The target is the ascorbate-specific EIIA component of a bacterial phosphotransferase system (PTS), from Bacillota. The binding site spans several helices and loops, with a hydrophobic patch bordered by tyrosines and charged residues. The binder is a helical minibinder of 93 residues.

Target sequence: MSEAIDWQDSIVKAGNILLSHQDIKGRYIEAMIQKVKDYGQYIVIAPGIAMPHARPEEGALRTSVAIMTLKEPVVFGHRQNDPVRIIICLAAVDNSAHLEALSDIADIFGDQEKLESILCQTDAEGIYDLLV

Starting binder: SKIKEELREFAKELEKEYKKYKKLKKKDKDEAIEALKAFRSRYMKFFLRMFGGNEVNARFFIFLFHYYFDSDDGDILEEIMDLFEKEIEKFNQ

Structure prediction before any mutation:
Amino acid sequence: MSEAIDWQDSIVKAGNILLSHQDIKGRYIEAMIQKVKDYGQYIVIAPGIAMPHARPEEGALRTSVAIMTLKEPVVFGHRQNDPVRIIICLAAVDNSAHLEALSDIADIFGDQEKLESILCQTDAEGIYDLLV
Amino acid sequence: SKIKEELREFAKELEKEYKKYKKLKKKDKDEAIEALKAFRSRYMKFFLRMFGGNEVNARFFIFLFHYYFDSDDGDILEEIMDLFEKEIEKFNQ
């Protein structure tokens, strides 16, 4: 589990997982944060779950996902789904890869048993997966 | 079918709103952002109806909506609508 001081820090830390695998440029993290600043907390899609993302041309180098759990939840400002404990950070190199990855993630969110299993199993620094 | 026809009408409206958004964004970015937020709120009822009131599925398509509006040329509309139709069919089976 990871520690974050606020929602912005949580996106930085989740994005750093992808950055450390060279899946994104640093500006991708900045782009993800800017989407929330501009458009609000639409990325908090389910109770306790935020899915920050940016466009492929904003610095994605490989298609991958990081799932990070927080020791202490953070507030994004979403009336119904706060506080957030799970950050799912997605990078995709083109639109088709992005939409395919989103569909796969949506299937996980639609299954509470899969979601609870992820919460119970994520004891370390988070989960990383290269999506080809 | 009636769902397919509704999705076709939604796609036409979405393309109109995309063009308006891009035009407005060149003129006034803050006003464009507020217009997109208002449009998002307006279509939440439509998404909820398509998914029988399921908010997670509806919010997923709010994501796709934002993703489309962020695109430079809007050429992903067909892919988004194909995914939308696929997920509605899975939900209603």
């Amino acid at each position: 589990m990871s520690e974050a001081i606020d929602w912005q820090d949580s996106i930085v830390k989740a994005g750093n997982i992808l950055l450390s695998h060279q899946d994104i440029k640093g500006r991708y993290i900045e782009a993800m944060i800017q989407k929330v600043k501009d458009y609000g907390q639409y990325i908090v899609i389910a109770p306790g779950i935020a899915m920050p993302h940016a466009r492929p041309e904003e610095g994605a180098l490989r298609t991958s996902v990081a799932i990070m759990t927080l020791k202490e939840p953070v507030v994004f400002g979403h009336r119904q789904n706060d506080p957030v404990r799970i950050i799912i950070c997605l990078a995709a190199v083109d639109n088709s890869a992005h939409l395919e990855a989103l569909s796969d993630i949506a299937d996980i969110f639609g299954d509470q048993e899969k979601l609870e299993s992820i919460l119970c199993q994520t004891d370390a620094e988070g989960i990383y997966d290269l999506l080809v | 079918s009636k769902i397919k026809e509704e999705l076709r009408e939604f796609a036409k409206e979405l393309e109109k709103e995309y063009k308006k958004y891009k035009k407005l964004k060149k003129k006034d970015k803050d006003e464009a952002i507020e217009a997109l937020k208002a449009f998002r709120s307006r279509y939440m009822k439509f998404f909820l109806r398509m998914f029988g009131g399921n908010e997670v599925n509806a919010r997923f398509f709010i994501f796709l909506f934002h993703y489309y509006f962020d695109s430079d040329d809007g050429d992903i509309l067909e892919e988004i609508m194909d995914l939308f139709e696929k997920e509605i069919e899975k939900f209603n089976q």

Binder helix 2 lies against target D38, Y39 and Y42, helix 3 crosses the hydrophobic patch around target I45 and L102, and helix 4 follows the target from N95 to D107. Every structure here, and every gain, loss or tie, is a computed estimate rather than a measurement. All edits are to the binder, and each design is built from and compared with the best design so far.

## Design 1

What does I33→T + E55→D do? I33, in helix 2, rests against target D38 and Y39, while E55, in helix 3, grazes target Q80.

Result: It scores far below the starting design, and no reliable complex is predicted. Polar threonine may cover the target's tyrosine poorly, but either edit could be responsible.

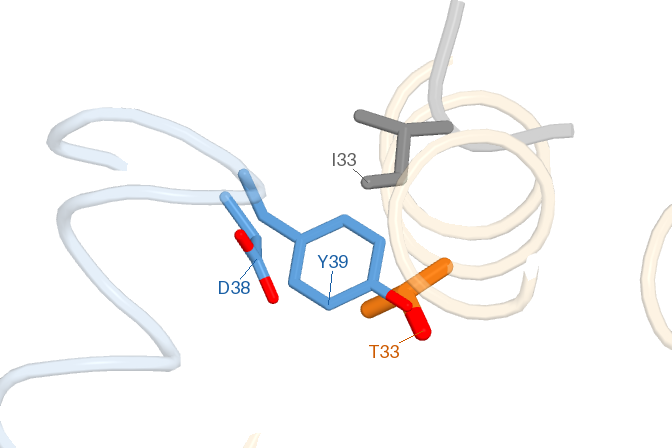
I33→T near target D38 and Y39, overlaid on the earlier pose, with the old side chain gray, the new one orange and target residues blue. Each close-up shows one of several predicted models, with close polar atoms joined by dashes; only those that persist from model to model count as bonds in the text.

## Design 2

How does R40→F + I76→Y fare? R40, in helix 2, hydrogen-bonds to the backbone of target Y39 and touches Y42. I76, in helix 4, meets target N95.

Result: The pair is predicted to be strongly deleterious, leaving the binder's placement uncertain. Phenylalanine cannot make arginine's hydrogen bond, and tyrosine may crowd position 76.

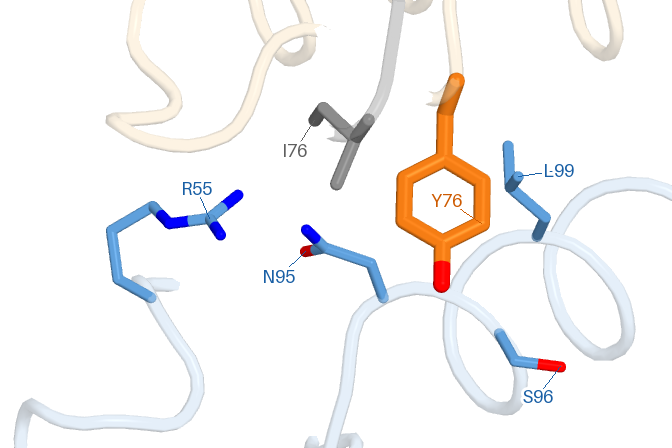
I76→Y with target R55, N95, S96 and L99.

## Design 3

What happens with E79→Q? In helix 4, E79 hydrogen-bonds to target S96 and lies against L99.

Result: The edit is predicted to be neutral and is not kept. Glutamine preserves both contacts, suggesting that the charge is dispensable. Elsewhere, binder R59 loses its hydrogen bond to target H78.

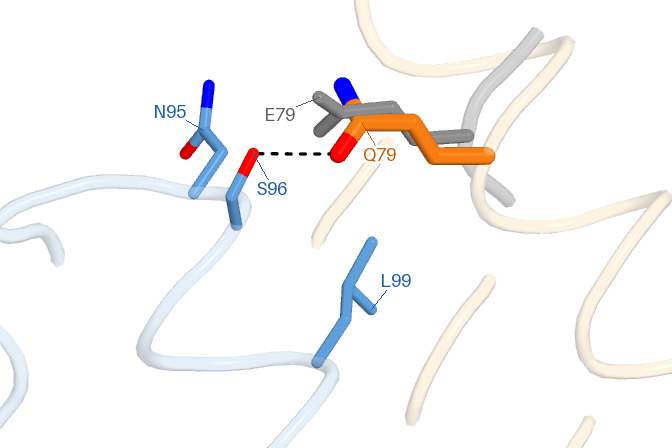
E79→Q with target N95, S96 and L99.

## Design 4

What about N57→L, at a helix 3 position with no consistent target contact?

Result: The modelled interaction gets stronger, making this the best design so far. L57 sits against target G110, binder V56 reaches target F109 and L115, and binder F60 reaches target I105. Leucine probably extends the hydrophobic interface, outweighing the loss of binder E79's bond to target S96.

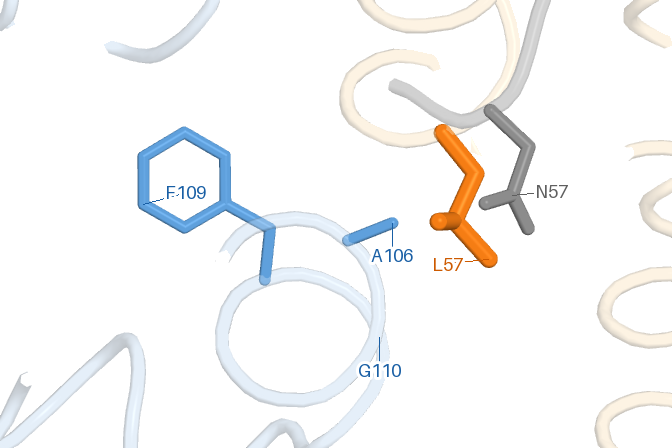
N57→L with target A106, F109 and G110.

## Design 5

What follows from L36→F + E79→N? L36, in helix 2, touches target Y39, and E79 touches target L99.

Result: The design comes out behind in the prediction. F36 still meets Y39, but the shorter N79 hardly reaches L99. Lost reach is one possible cause, though the new ring may also contribute.

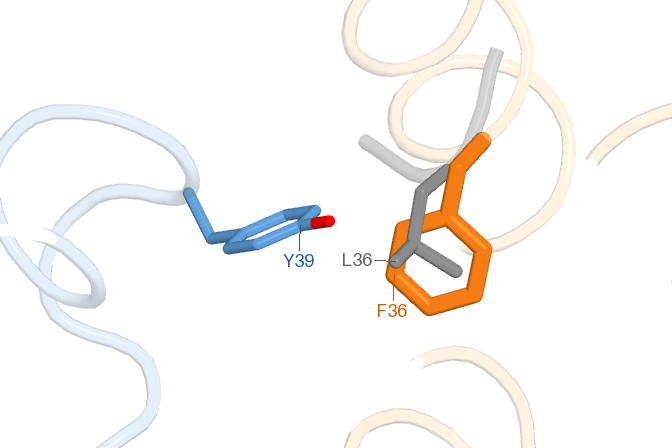
L36→F beside target Y39.

## Design 6

How does D70→N affect the prediction? D70, in helix 3, forms a salt bridge with target K35 and touches R55, but also lies near the negative E58.

Result: It scores far below the best design so far, with no dependable binding pose. Asparagine has nearly the same shape, so the negative charge beside target K35 and R55 probably matters.

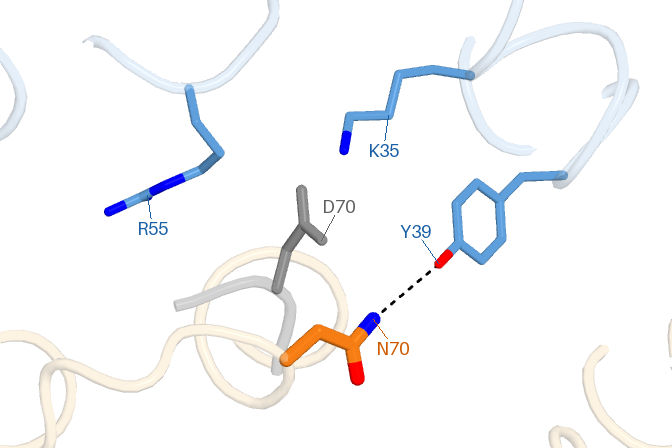
D70→N with target K35, Y39 and R55.

## Design 7

What does F63→V + E87→F do? F63, in helix 3, touches target Y42, I43, I45, M51, H53 and L102. E87, in helix 4, touches target A106 and sits near the like-charged D107.

Result: The pair is predicted to improve binding and is carried forward. V63 retains only Y42, while F87 covers target S103, A106 and D107. Binder N54 gains a hydrogen bond to the backbone of target G110. Replacing charge repulsion with packing may explain the gain, but neither edit is tested alone.

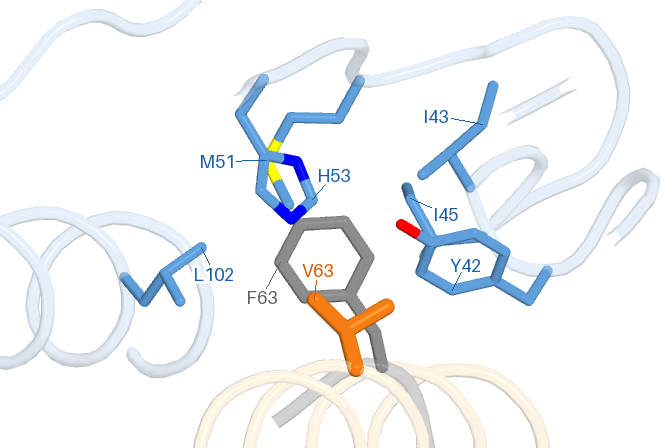
F63→V with target Y42, I43, I45, M51, H53 and L102.

## Design 8

How does R40→F + D70→N + S71→N + I80→T fare? R40 holds target Y39 and Y42, and D70 pairs with target K35. Loop residue S71 brushes target R55, and I80, in helix 4, meets target L99.

Result: The modelled interaction gets much weaker. F40 has no lasting contact, T80 scarcely reaches L99, and N70 touches Y39 without the salt bridge. N71 hydrogen-bonds to K35, apparently too little compensation. The lost charge alone could account for much of this, as design 6 suggests.

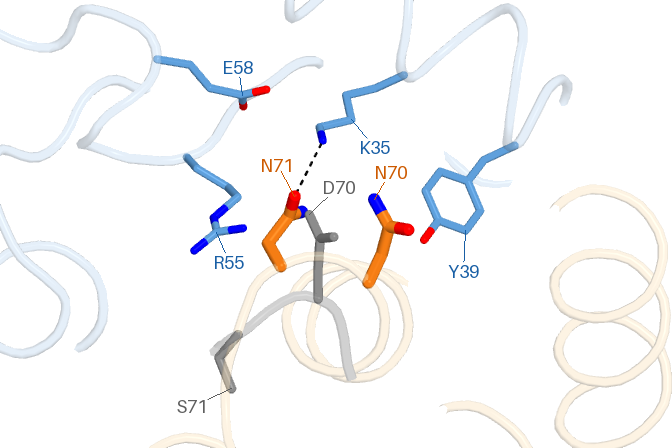
D70→N and S71→N with target K35, Y39, R55 and E58.

## Design 9

What happens with I33→P + R59→Y + F60→L + Y67→H? I33 touches target D38 and Y39. In helix 3, R59 hydrogen-bonds to target H78 and Q80, F60 covers the patch around target I45 and I105, and Y67 lies among target R55, N95 and H98.

Result: The design falls far behind in the prediction and has no trustworthy pose. Proline may disrupt helix 2, but the other edits disturb interface positions too.

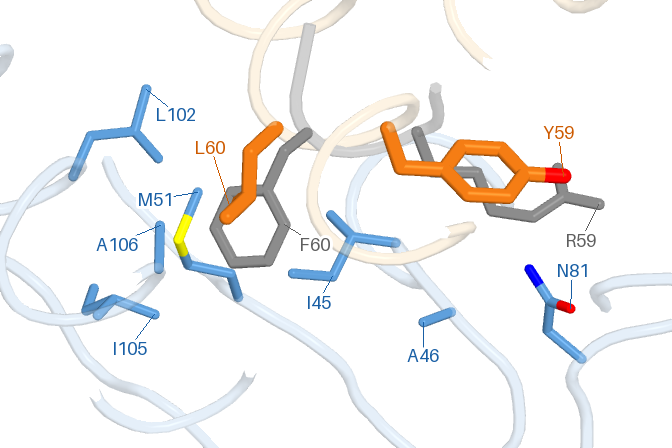
F60→L and R59→Y with target I45, A46, M51, N81, L102, I105 and A106.

## Design 10

What about R40→Q, where arginine bonds to the backbone of target Y39 and touches Y42?

Result: It scores level with the best design so far and is set aside. Q40 keeps the Y42 contact without the hydrogen bond, and binder K29 loses its salt bridge to target D38. Neither lost interaction appears essential.

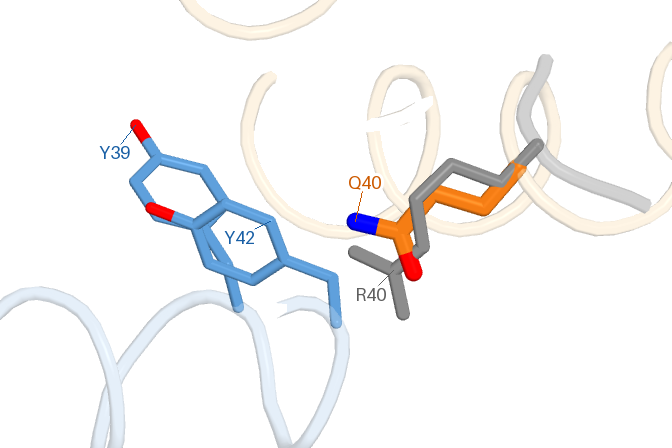
R40→Q with target Y39 and Y42.

## Design 11

What does E55→A + R59→I + L83→A + F91→L do? E55 grazes target Q80, and R59 touches target I45 and bonds to H78 and Q80. In helix 4, L83 meets target S103, and F91 meets target D107 and G110.

Result: The combination is predicted to impair binding severely, with no convincing complex. Every side chain shrinks, so the losses may accumulate across both helices.

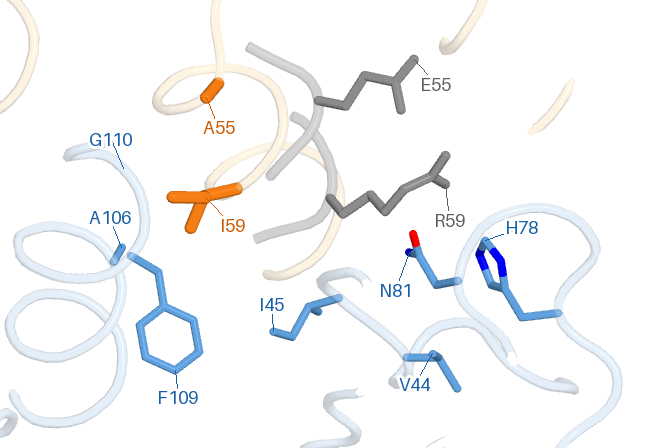
R59→I and E55→A, overlaid on the earlier pose, with target V44, I45, H78, N81, A106, F109 and G110.

## Design 12

How does F60→I + H66→N + Y67→F + I76→V fare? F60 touches target I45, M51, I105, A106 and F109, and H66, also in helix 3, touches target Y39 and Y42. Y67 hydrogen-bonds to target N95, which I76 also touches.

Result: This design comes out ahead in the prediction and becomes the best design so far. I60 keeps target I45, I105 and A106, N66 keeps both tyrosines, and V76 adds target L99. F67 retains its packing, dropping the N95 bond while gaining a backbone hydrogen bond with target R55. Binder D70 now also bonds to target Y39. Smaller side chains may let the helices settle better, though no single edit can be credited.

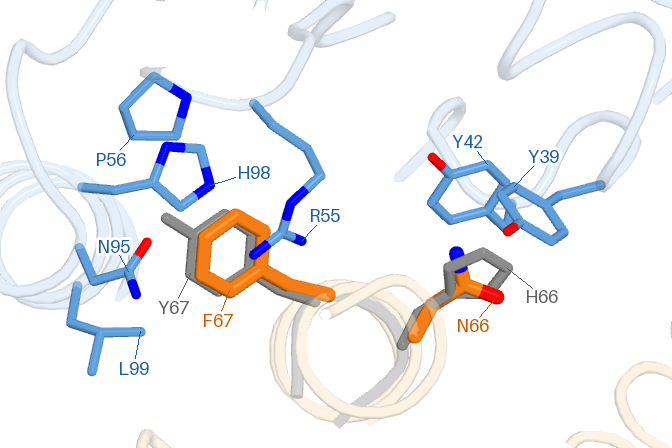
Y67→F and H66→N with target Y39, Y42, R55, P56, N95, H98 and L99.

## Design 13

What happens with R59→N, where arginine touches target I45 and hydrogen-bonds to H78 and Q80?

Result: The modelled interaction is about unchanged, so R59 stays. N59 still touches I45 and bonds to its backbone, which plausibly offsets the lost bonds.

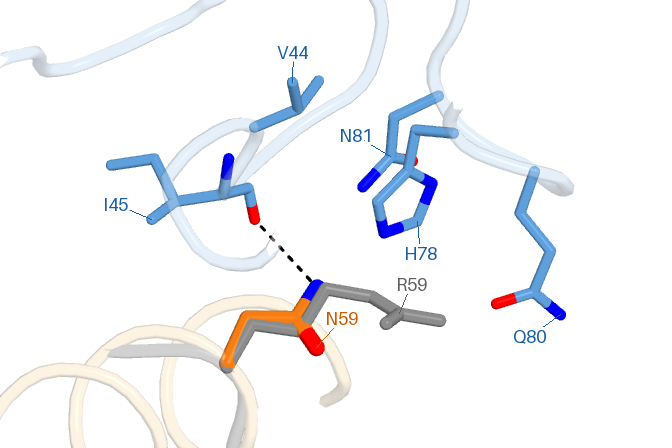
R59→N with target V44, I45, H78, Q80 and N81.

## Design 14

What about V56→T + E79→Q? V56, in helix 3, touches target A46 and F109. E79 touches target L99 and is again bonded to S96.

Result: The pair is predicted to be neutral and is not adopted. T56 trades A46 for target L115, and Q79 keeps only L99. Similar shapes probably preserve enough packing.

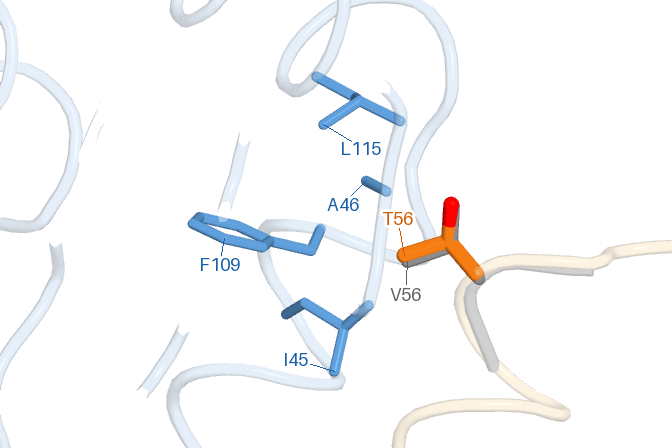
V56→T with target I45, A46, F109 and L115.

## Design 15

What does E79→W do to the position that contacts target S96 and L99?

Result: The edit is predicted to be deleterious. W79 lies against target N95, S96 and L99 without the hydrogen bond, and binder D70 loses a salt bridge to target R55. Since glutamine is tolerated without the S96 bond, bulk is the likelier problem.

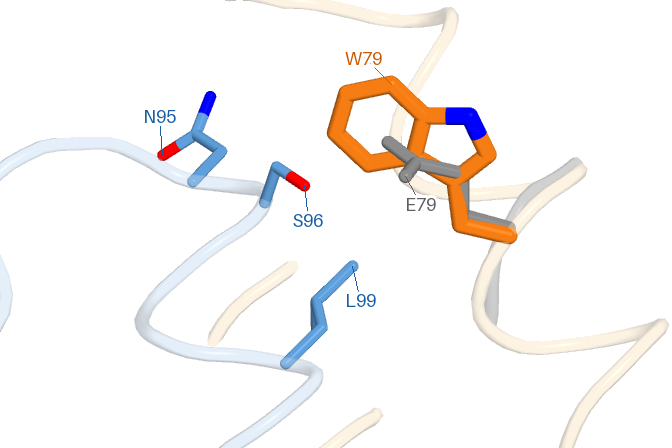
E79→W with target N95, S96 and L99.

## Design 16

How does V56→A + F67→Y + L83→D + F91→W fare? V56 touches target A46 and F109, F67 sits among target R55, P56, N95, H98 and L99, L83 meets target L99 and S103, and F91 covers target G110.

Result: It scores below the best design so far. Y67 regains the N95 bond and W91 adds target D107, but A56 loses A46, Y67 loses L99 and D83 loses S103. Binder D70's bridge to R55 also goes. A charge against hydrophobic L99 may be costly, though that edit is not isolated.

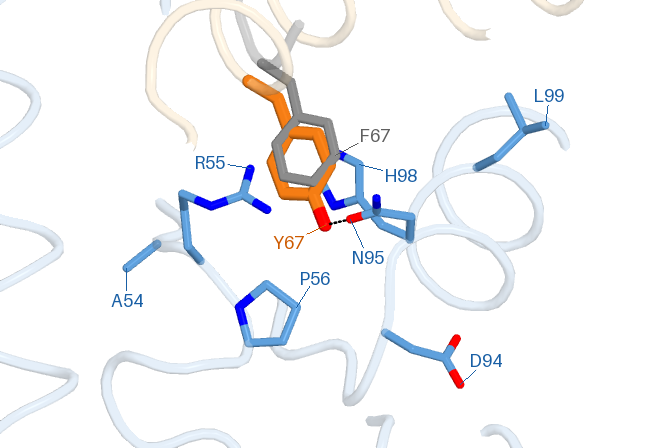
F67→Y with target A54, R55, P56, D94, N95, H98 and L99.

## Design 17

What follows from R40→F + F67→L + D70→E + K90→V? R40 holds target Y39 and Y42, F67 nestles by target R55 and H98, and D70 bridges target K35 and R55. K90, in helix 4, pairs with target D107.

Result: Binding is predicted to be greatly impaired, and the pose is unresolved. E70 keeps the charge but changes its reach, while the ring at 67 and the charge at 90 disappear. Any of these, or F40, could contribute.

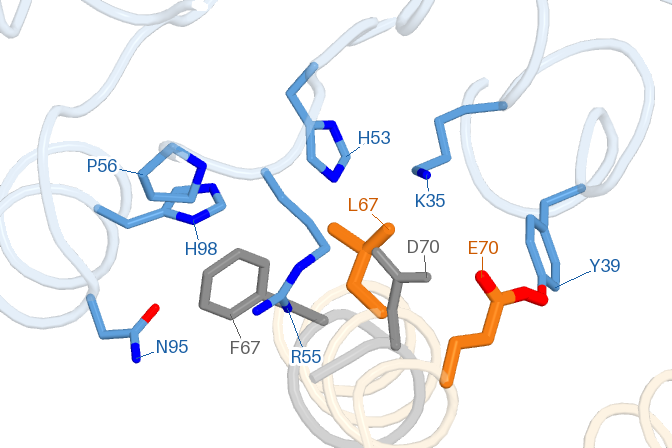
F67→L and D70→E with target K35, Y39, H53, R55, P56, N95 and H98.

## Design 18

What happens with R59→K + F91→L? R59 touches target I45 and bonds to H78 and Q80, and F91 rests on target G110.

Result: The modelled interaction gets weaker. K59 keeps I45 but, unlike N59, makes no replacement hydrogen bond. L91 has no stable contact, and binder D70 loses its bridge to target R55. Any of these losses could explain the decline.

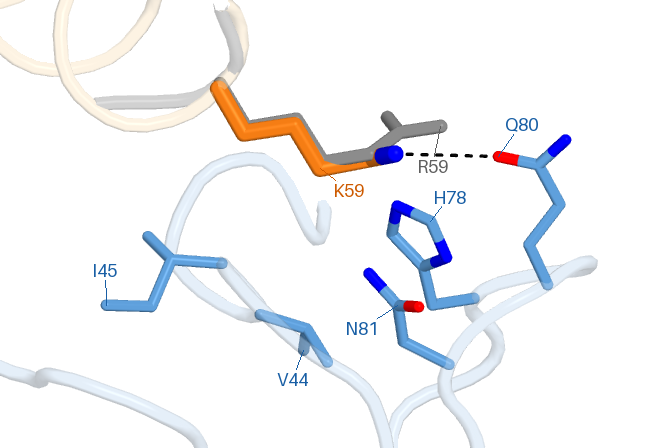
R59→K with target V44, I45, H78, Q80 and N81.

## What the predictions favor

Design 12 is the best overall and scores far above the start, with a confidently modelled interface. It carries N57→L + F60→I + F63→V + H66→N + Y67→F + I76→V + E87→F.

Final binder: SKIKEELREFAKELEKEYKKYKKLKKKDKDEAIEALKAFRSRYMKFFLRMFGGNEVLARIFIVLFNFYFDSDDGDVLEEIMDLFEKFIEKFNQ

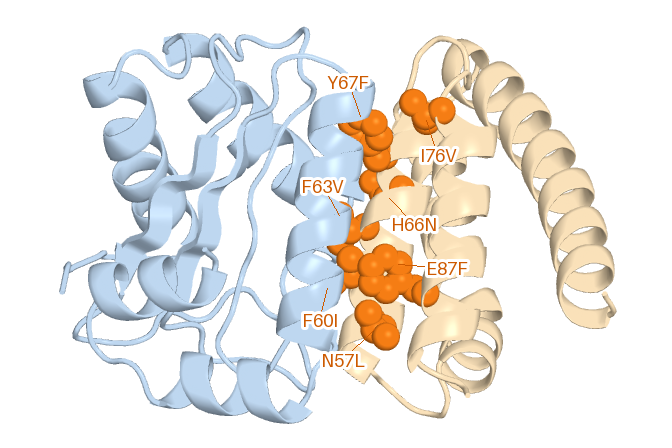
The final complex, with the target pale blue, the binder pale orange and side chains that differ from the start as orange spheres.

The predictions favor moderately sized hydrophobic residues along binder helix 3. Leucine at 57, by target A106 and G110, is the only gain traced to a single edit. I60 and V63, over target I45, I105 and L102, belong to improved combinations, as do F67 by target R55 and H98 and F87 by target A106 and D107. Hydrophobic I33, I80, L83 and F91 appear worth retaining, although they are only changed alongside other edits.

The clearest polar preference is aspartate at binder position 70, facing target K35 and R55. Position 59 accepts arginine or asparagine, each hydrogen-bonding to the target. Glutamine can replace R40 or E79 with little predicted effect.

The models argue most directly against neutralizing D70 or placing tryptophan at 79. Phenylalanine at 40, proline in helix 2 and an acid at 83 are also best avoided, though that evidence comes only from combined edits.